The target is the Obg domain of the GTPase Obg from Bifidobacterium longum.

Target sequence: SDFVDRVTVHVKGGDGGNGSAGIRREKYKPLAGPNGGNGGDGGSVVFVADRNATSLLDYRFMPHRVAGSGTMGLGDNKDGSKGEDLILPVPCGTVVFEARGEQGKAKHPGAQLADLRHEGDRCVVAQGGAGGLGNIALANKTRRAPGFALLGELGEERDVILELKSI

Starting binder sequence: SEADKLKKRLDEAEGDFDKQLAIIEELLYVVKGGDEKEQDEAMDLLGEQYLKHKRNPKMAQALNKLIRSVVEFFAKQ

Modelled complex:
């Protein structure tokens, strides 16, 4: 019979950092403008075909993979740092599917997302969340010093199925 | 203005989250079809709604996405 190596992986992109609502306060300029920078973007989760990867076994033992989150924006127009992408190796020949099925039950492959045949082939499976806009980015002609900044967006969270067929 | 009309509808929909969200989402279409003044008024209205609803996570998340879309649309002008 055919042997199929198949695992479900729970992936989450990092969250974006919040924007800053900092207001510049100067001793002799009480109406100084906004100075809050943007939050950093979260990192994405990416599978990459790697000739040195020989099995999907690590994903069976550690099926939860989360990329780094971005950091909050700062005052003085300083943006937060981007979260690190999470680069995950798989054997060449791994196929990536959407996972379909009810939460808490065994899932089955849905639509094919990628076929990672050759070294370096890659698939982003969970996008990081966008960093929030700081109050500098929100200023306009009529709103020079807005009293708010935007929150960072949550990273994408989903299940995917990795499948590697044996001879 | 279109923003003033939408603001009246939002005030009339006070307490109804789904109705308010639908009205706010209409604002994006108005912004994409409007001139610079209409775009500024739309951003002002979105900011007011964000401040009003920032403690409501579901509304704040929806408003974040809409405000970002508007800012990105302005950047392409």
């Amino acid at each position: 019979s055919d042997f199929v190596d198949r695992v479900t992986v729970h992936v989450k992109g990092g969250d974006g950092g919040n924007g800053s609502a900092g207001i510049r306060r100067e001793k002799y300029k009480p109406l100084a403008g906004p100075n809050g920078g943007n939050g950093g973007d979260g990192g994405s989760v990416v599978f990459v075909a790697d000739r040195n990867a020989t099995s999907l076994l690590d994903y069976r033992f550690m099926p939860h993979r989360v990329a780094g989150s971005g950091t909050m924006g700062l005052g003085d127009n300083k943006d937060g740092s981007k979260g690190e992408d999470l680069i995950l190796p798989v054997p060449c020949g791994t196929v990536v599917f959407e996972a379909r099925g009810e939460q808490g039950k065994a899932k089955h492959p849905g639509a094919q997302l990628a076929d990672l045949r050759h070294e370096g082939d890659r698939c982003v499976v969970a996008q990081g969340g966008a960093g929030g806009l700081g109050n500098i980015a929100l200023a306009n002609k009529t709103r020079r010093a807005p009293g708010f900044a935007l929150l960072g967006e949550l990273g994408e969270e989903r299940d995917v199925i990795l499948e590697l067929k044996s001879i | 203005s279109e923003a003033d009309k939408l603001k009246k509808r939002l005030d009339e929909a006070e307490g109804d989250f789904d109705k308010q969200l639908a009205i706010i989402e209409e604002l994006l279409y108005v912004v994409k079809g409007g001139d610079e003044k209409e775009q500024d008024e739309a951003m002002d209205l979105l900011g007011e709604q964000y401040l009003k609803h920032k403690r409501n996570p579901k509304m704040a998340q929806a408003l974040n996405k809409l405000i970002r879309s508007v800012v990105e649309f302005f950047a392409k002008q």

All structures and binding outcomes here are computed predictions, and none has been checked by experiment.

What is the verdict on D44R, in helix 3 of the binder?

Result: Neutral, by prediction. Reversing this charge leaves the binder without a reliable pose on the target, as it is at the outset. The starting binder remains the parent sequence, which changes only when a design improves on it.

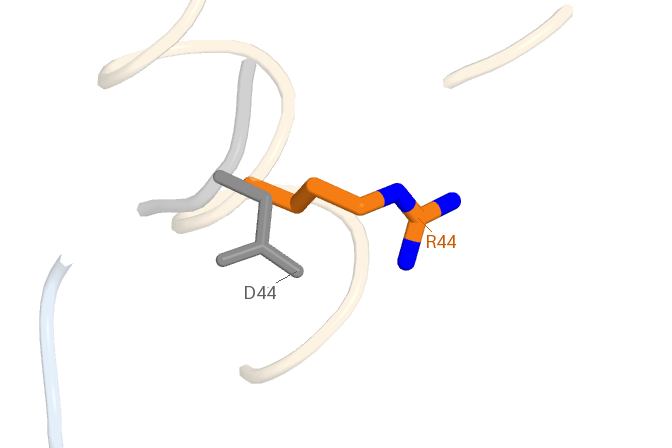
D44R, with the old binder laid onto the new pose, the old side chain gray and the new one orange; target residues, blue in other close-ups, are too distant to be drawn. Only one of the repeated predictions is pictured each time, with dashes for its possible hydrogen bonds; the text goes by what most predictions agree on, which may be fewer bonds.

Would R68H, in helix 4, be considered an affinity-maturing change?

Result: No, it erodes predicted affinity. Histidine is shorter than arginine and mostly uncharged, but neither version docks convincingly, so no contact explains the loss.

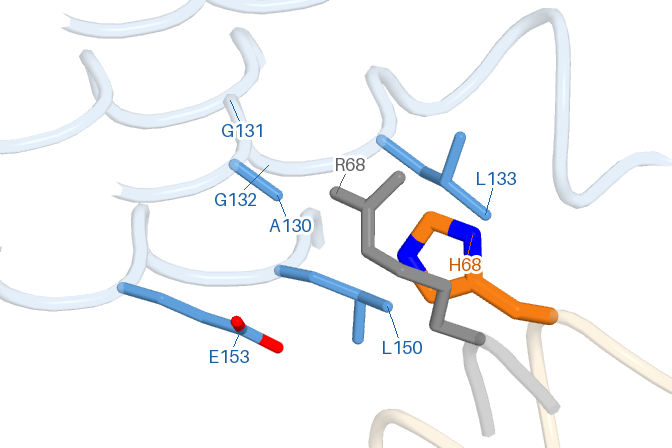
R68H beside target residues A130 to L133, L150 and E153.

May I ask whether D40W, in helix 3, is bad news for binding?

Result: Yes, it is predicted to be. A bulky aromatic group replaces a small acid, and the binder's placement stays uncertain.

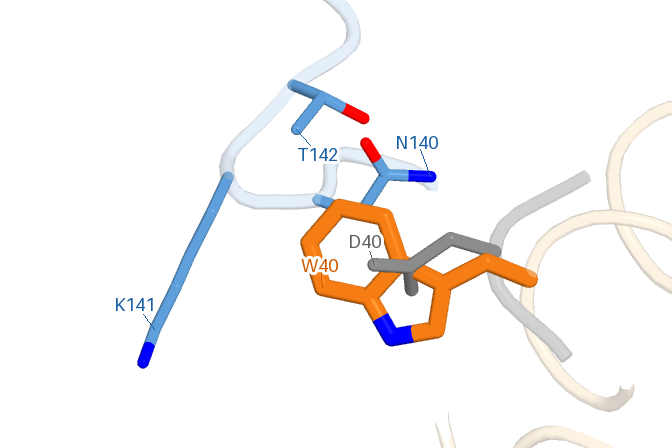
D40W beside target residues N140, K141 and T142.

Can you tell me whether R68Y affects how the binder binds the target?

Result: It doesn't appear to in the model. Tyrosine trades the positive charge for a ring and a hydroxyl without settling the pose.

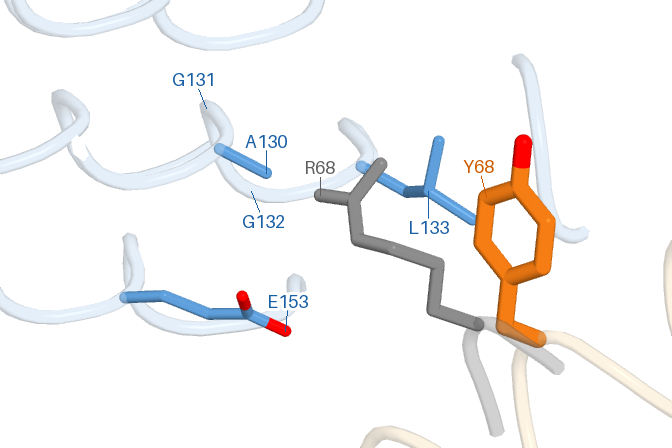
R68Y beside target residues A130 to L133 and E153.

What is the verdict on Y50L, in helix 3, together with R68F?

Result: Neutral, as computed. Both positions become more hydrophobic, yet no dependable interface forms, and their separate effects are unknown.

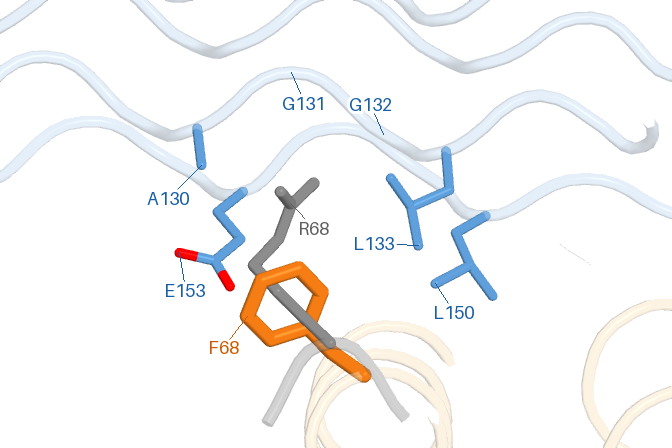
R68F beside target residues A130 to L133, L150 and E153.

Would D44L count as an affinity-maturing mutation?

Result: No, predicted affinity stays flat. A hydrophobic side chain here does no more to anchor the binder than a positive one.

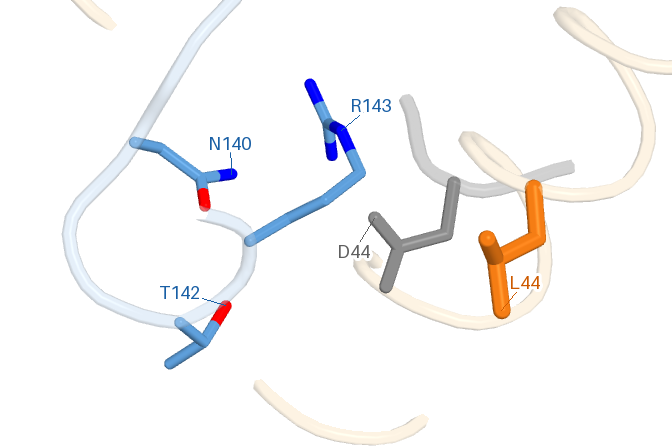
D44L beside target residues N140, T142 and R143.

If you don't mind my asking, is G47K, in helix 3, bad news for binding?

Result: No, the prediction is neither good nor bad. Lysine adds a long, charged side chain where there was none, but the docking remains unresolved.

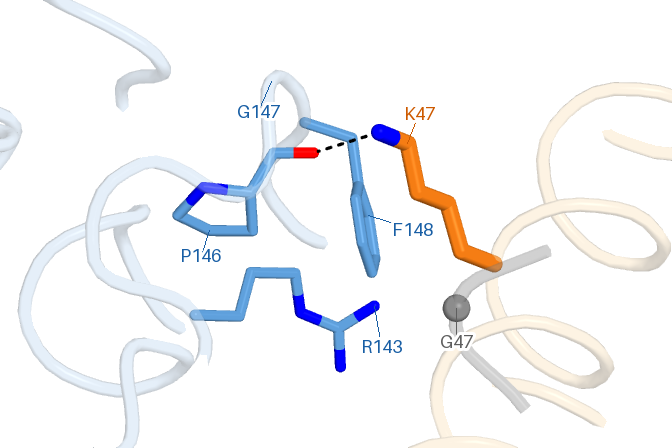
G47K beside target residues R143, P146, G147 and F148.

Does combining D44Q with R68Y affect how the binder binds?

Result: It seems to: modelled binding weakens. R68Y alone is neutral, which points to D44Q or to the combination, though there is no trustworthy pose to show why.

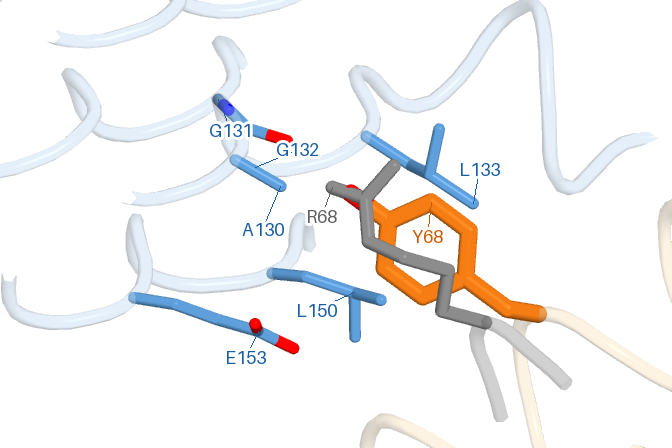
R68Y in the double mutant, beside target residues A130 to L133, L150 and E153.

What is the verdict on L51Q in helix 3 with N64L in helix 4?

Result: Detrimental, by prediction. One position turns polar and the other hydrophobic. The binder is still not placed reliably, and neither mutation can be singled out.

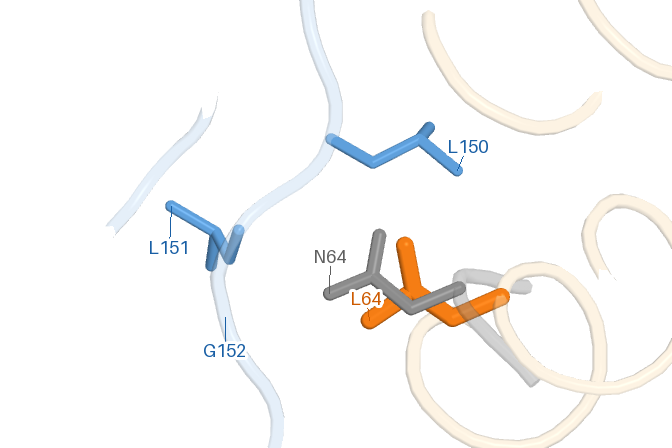
N64L beside target residues L150, L151 and G152.

Would I67R, in helix 4, mature affinity?

Result: No, it erodes computed affinity. A long, charged side chain replaces a branched hydrophobic one, but both poses are too uncertain to supply a reason.

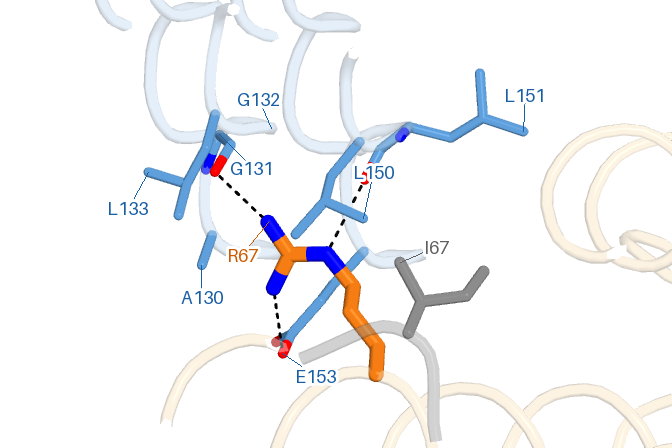
I67R, with the old binder laid onto the new pose, beside target residues A130 to L133, L150, L151 and E153.

May I ask whether L51M is bad news for the binder?

Result: No, it is expected to be neither good nor bad. Methionine is a more flexible hydrophobic residue of similar size, and the pose remains undefined. The parent sequence is still the starting one.

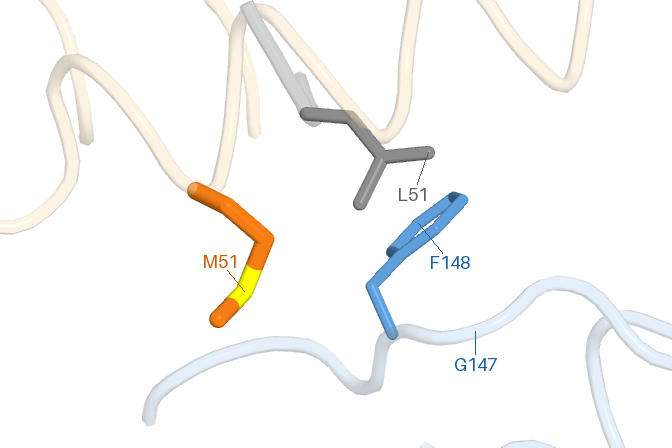
L51M beside target residues G147 and F148.

Can you tell me whether G47L affects binding?

Result: It seems to: predicted binding improves. The binder now takes a credible pose, with L47 resting against target L138, R143 and F148. Leucine probably suits the nonpolar surface offered by a leucine, an aromatic ring and the stalk of an arginine, whereas glycine has no side chain to offer and lysine would bring positive charge near target R143. This design becomes the parent sequence.

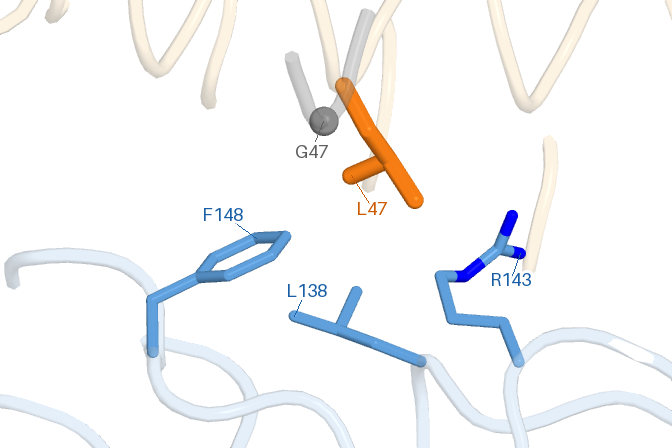
G47L beside target residues L138, R143 and F148.

What is the verdict on V71Q, in helix 4?

Result: Detrimental, in the model. Valine sits against target L133, and glutamine keeps that contact while reaching target A137. Elsewhere, binder D40 meets target N140 and binder R68 forms a salt bridge with target D41, while binder K65 leaves target E153. The added contacts do not pay off, perhaps because a polar amide is a poorer partner for the target's leucine.

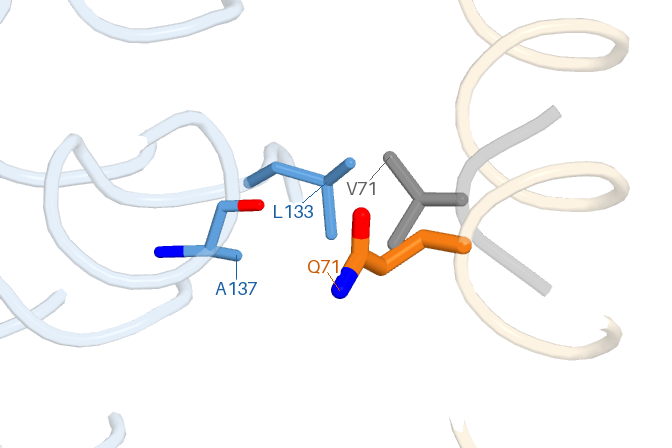
V71Q beside target residues L133 and A137.

Would L47A be considered an affinity-maturing change?

Result: No, it erodes predicted affinity. Alanine still touches target F148 but no longer reaches L138 or R143, and binder K65 loses target E153. Binder D40 gains hydrogen bonds to target T142 and R143 and a salt bridge to the latter, yet these apparently cannot replace leucine's hydrophobic bulk.

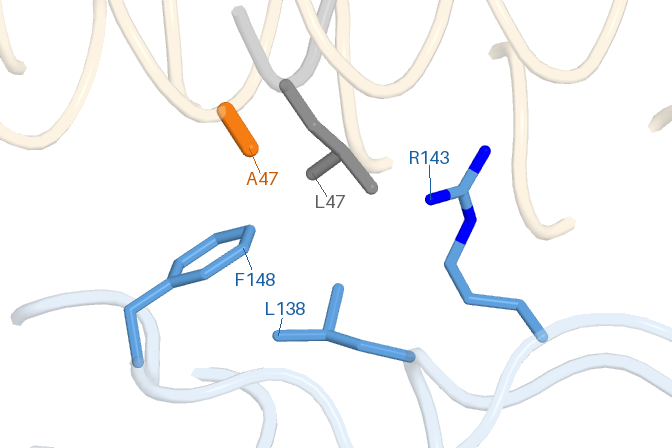
L47A beside target residues L138, R143 and F148.

Might I ask whether L51N is bad news for binding?

Result: No, neither good nor bad, as computed. Asparagine lies against target F148, as leucine does, while binder K65 loses its contact with target E153. Position 51 seems not to require a hydrophobic side chain. The parent sequence keeps L51.

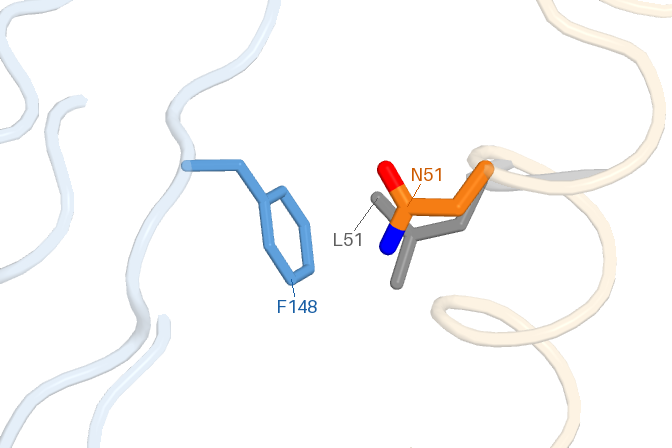
L51N beside target residue F148.

Does K65N, in helix 4, affect how the binder binds the target?

Result: It doesn't appear to in the prediction. Lysine leans on target E153, whereas the shorter, uncharged asparagine only grazes it. This suggests that the contact contributes little.

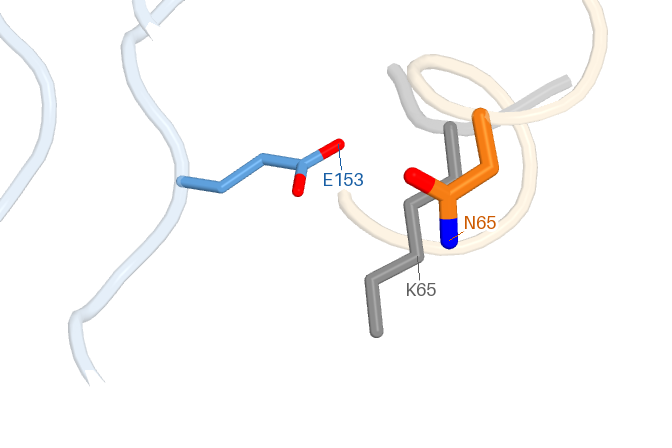
K65N beside target residue E153.

What is the verdict on Y50F?

Result: Detrimental, by prediction. The ring still lies against target L150, but removing the hydroxyl removes a hydrogen bond to the backbone of target L151. That loss probably outweighs a new contact from binder E36 to target K141 and a new hydrogen bond from binder D44 to target N140.

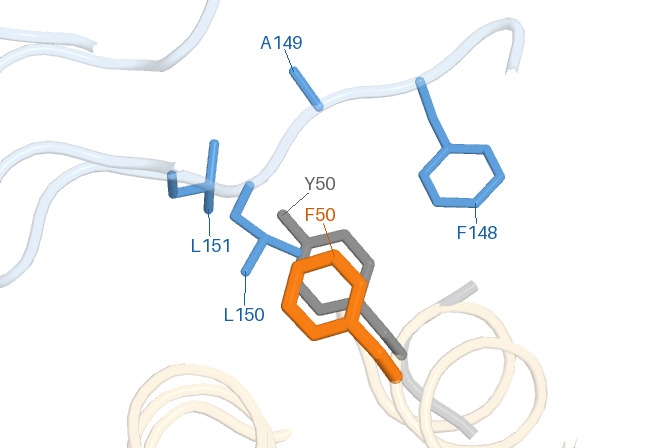
Y50F beside target residues F148, A149, L150 and L151.

Would Y50F together with N64V be an affinity-maturing change?

Result: Yes, it matures predicted affinity. In the parent sequence, Y50 and N64 each touch target L150 and hydrogen-bond to the backbone of target L151. Both bonds disappear: F50 now rests on target L150 and L151, and V64 on target E153. Binder Q61, however, gains hydrogen bonds to the backbone of target G152 and L154 and packs against L154.

Since Y50F alone is unfavorable, the comparison credits N64V. The small, nonpolar valine may let helix 4 settle so that Q61 reaches the target loop. Both mutations enter the parent sequence.

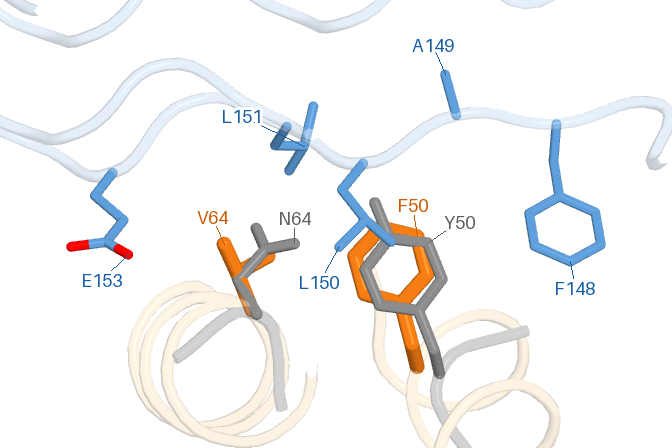
Y50F and N64V beside target residues F148 to L151 and E153.

May I ask whether F50Y is bad news for binding?

Result: No, it is predicted to be good news. Phenylalanine only packs against target L150 and L151. Tyrosine keeps the L150 contact and hydrogen-bonds to the backbone of target A149 and L151. Its hydroxyl thus appears useful with either asparagine or valine at binder position 64, probably because it satisfies backbone groups that the loop leaves exposed. A favorable pair of mutations can evidently hide an unfavorable member. F50Y is kept.

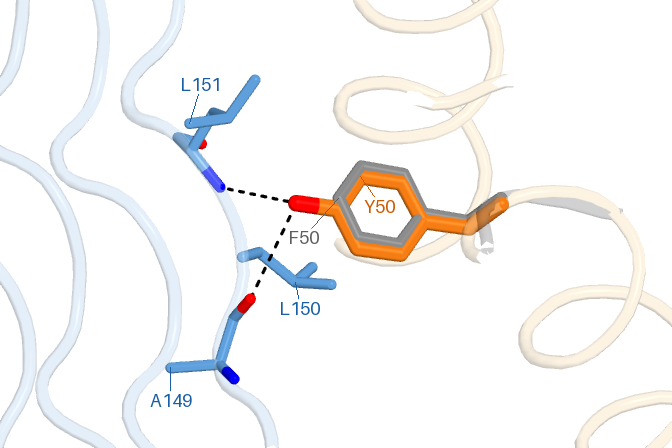
F50Y beside target residues A149, L150 and L151.

This last design is the best overall, and differs from the start only by G47L and N64V. Its predicted binding is far better than the starting binder's, with moderate confidence in the modelled interface.

Final binder sequence: SEADKLKKRLDEAEGDFDKQLAIIEELLYVVKGGDEKEQDEAMDLLLEQYLKHKRNPKMAQALVKLIRSVVEFFAKQ

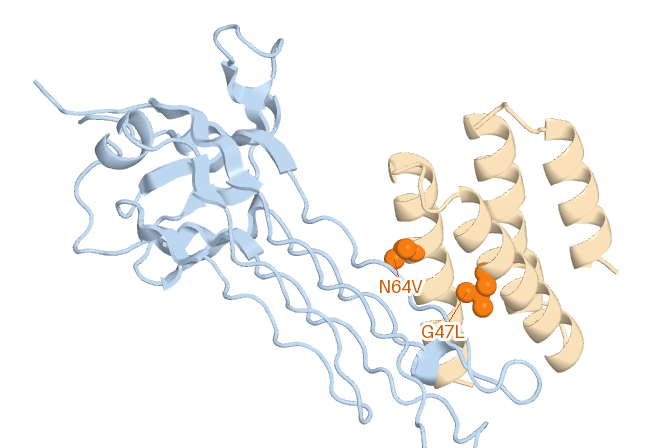
The whole final complex, with the target pale blue, the binder pale orange and the side chains changed by G47L and N64V as orange spheres.

The predictions favor a binder whose helices 3 and 4 meet this loop-rich site with hydrophobic packing and hydrogen bonds to the target's backbone. On helix 3, they favor leucine at 47, against target R143 and F148, and tyrosine at 50, whose ring covers target L150 while its hydroxyl reaches the neighboring backbone. On helix 4, they favor valine at 64, which seems to act indirectly by letting binder Q61 bond to target G152 and L154, and nonpolar valine at 71, against target L133.

In the final model, binder I67 also rests on target L150, while binder D44 and R68 form salt bridges with target R143 and E153, respectively. These binder positions are varied only in designs without a reliable pose, so their requirements are less certain. Binder positions 51 and 65 each tolerate asparagine. The predictions disfavor glycine, alanine or lysine in place of leucine at 47, loss of the hydroxyl at 50, and glutamine at 71, even where such mutations bring new contacts elsewhere.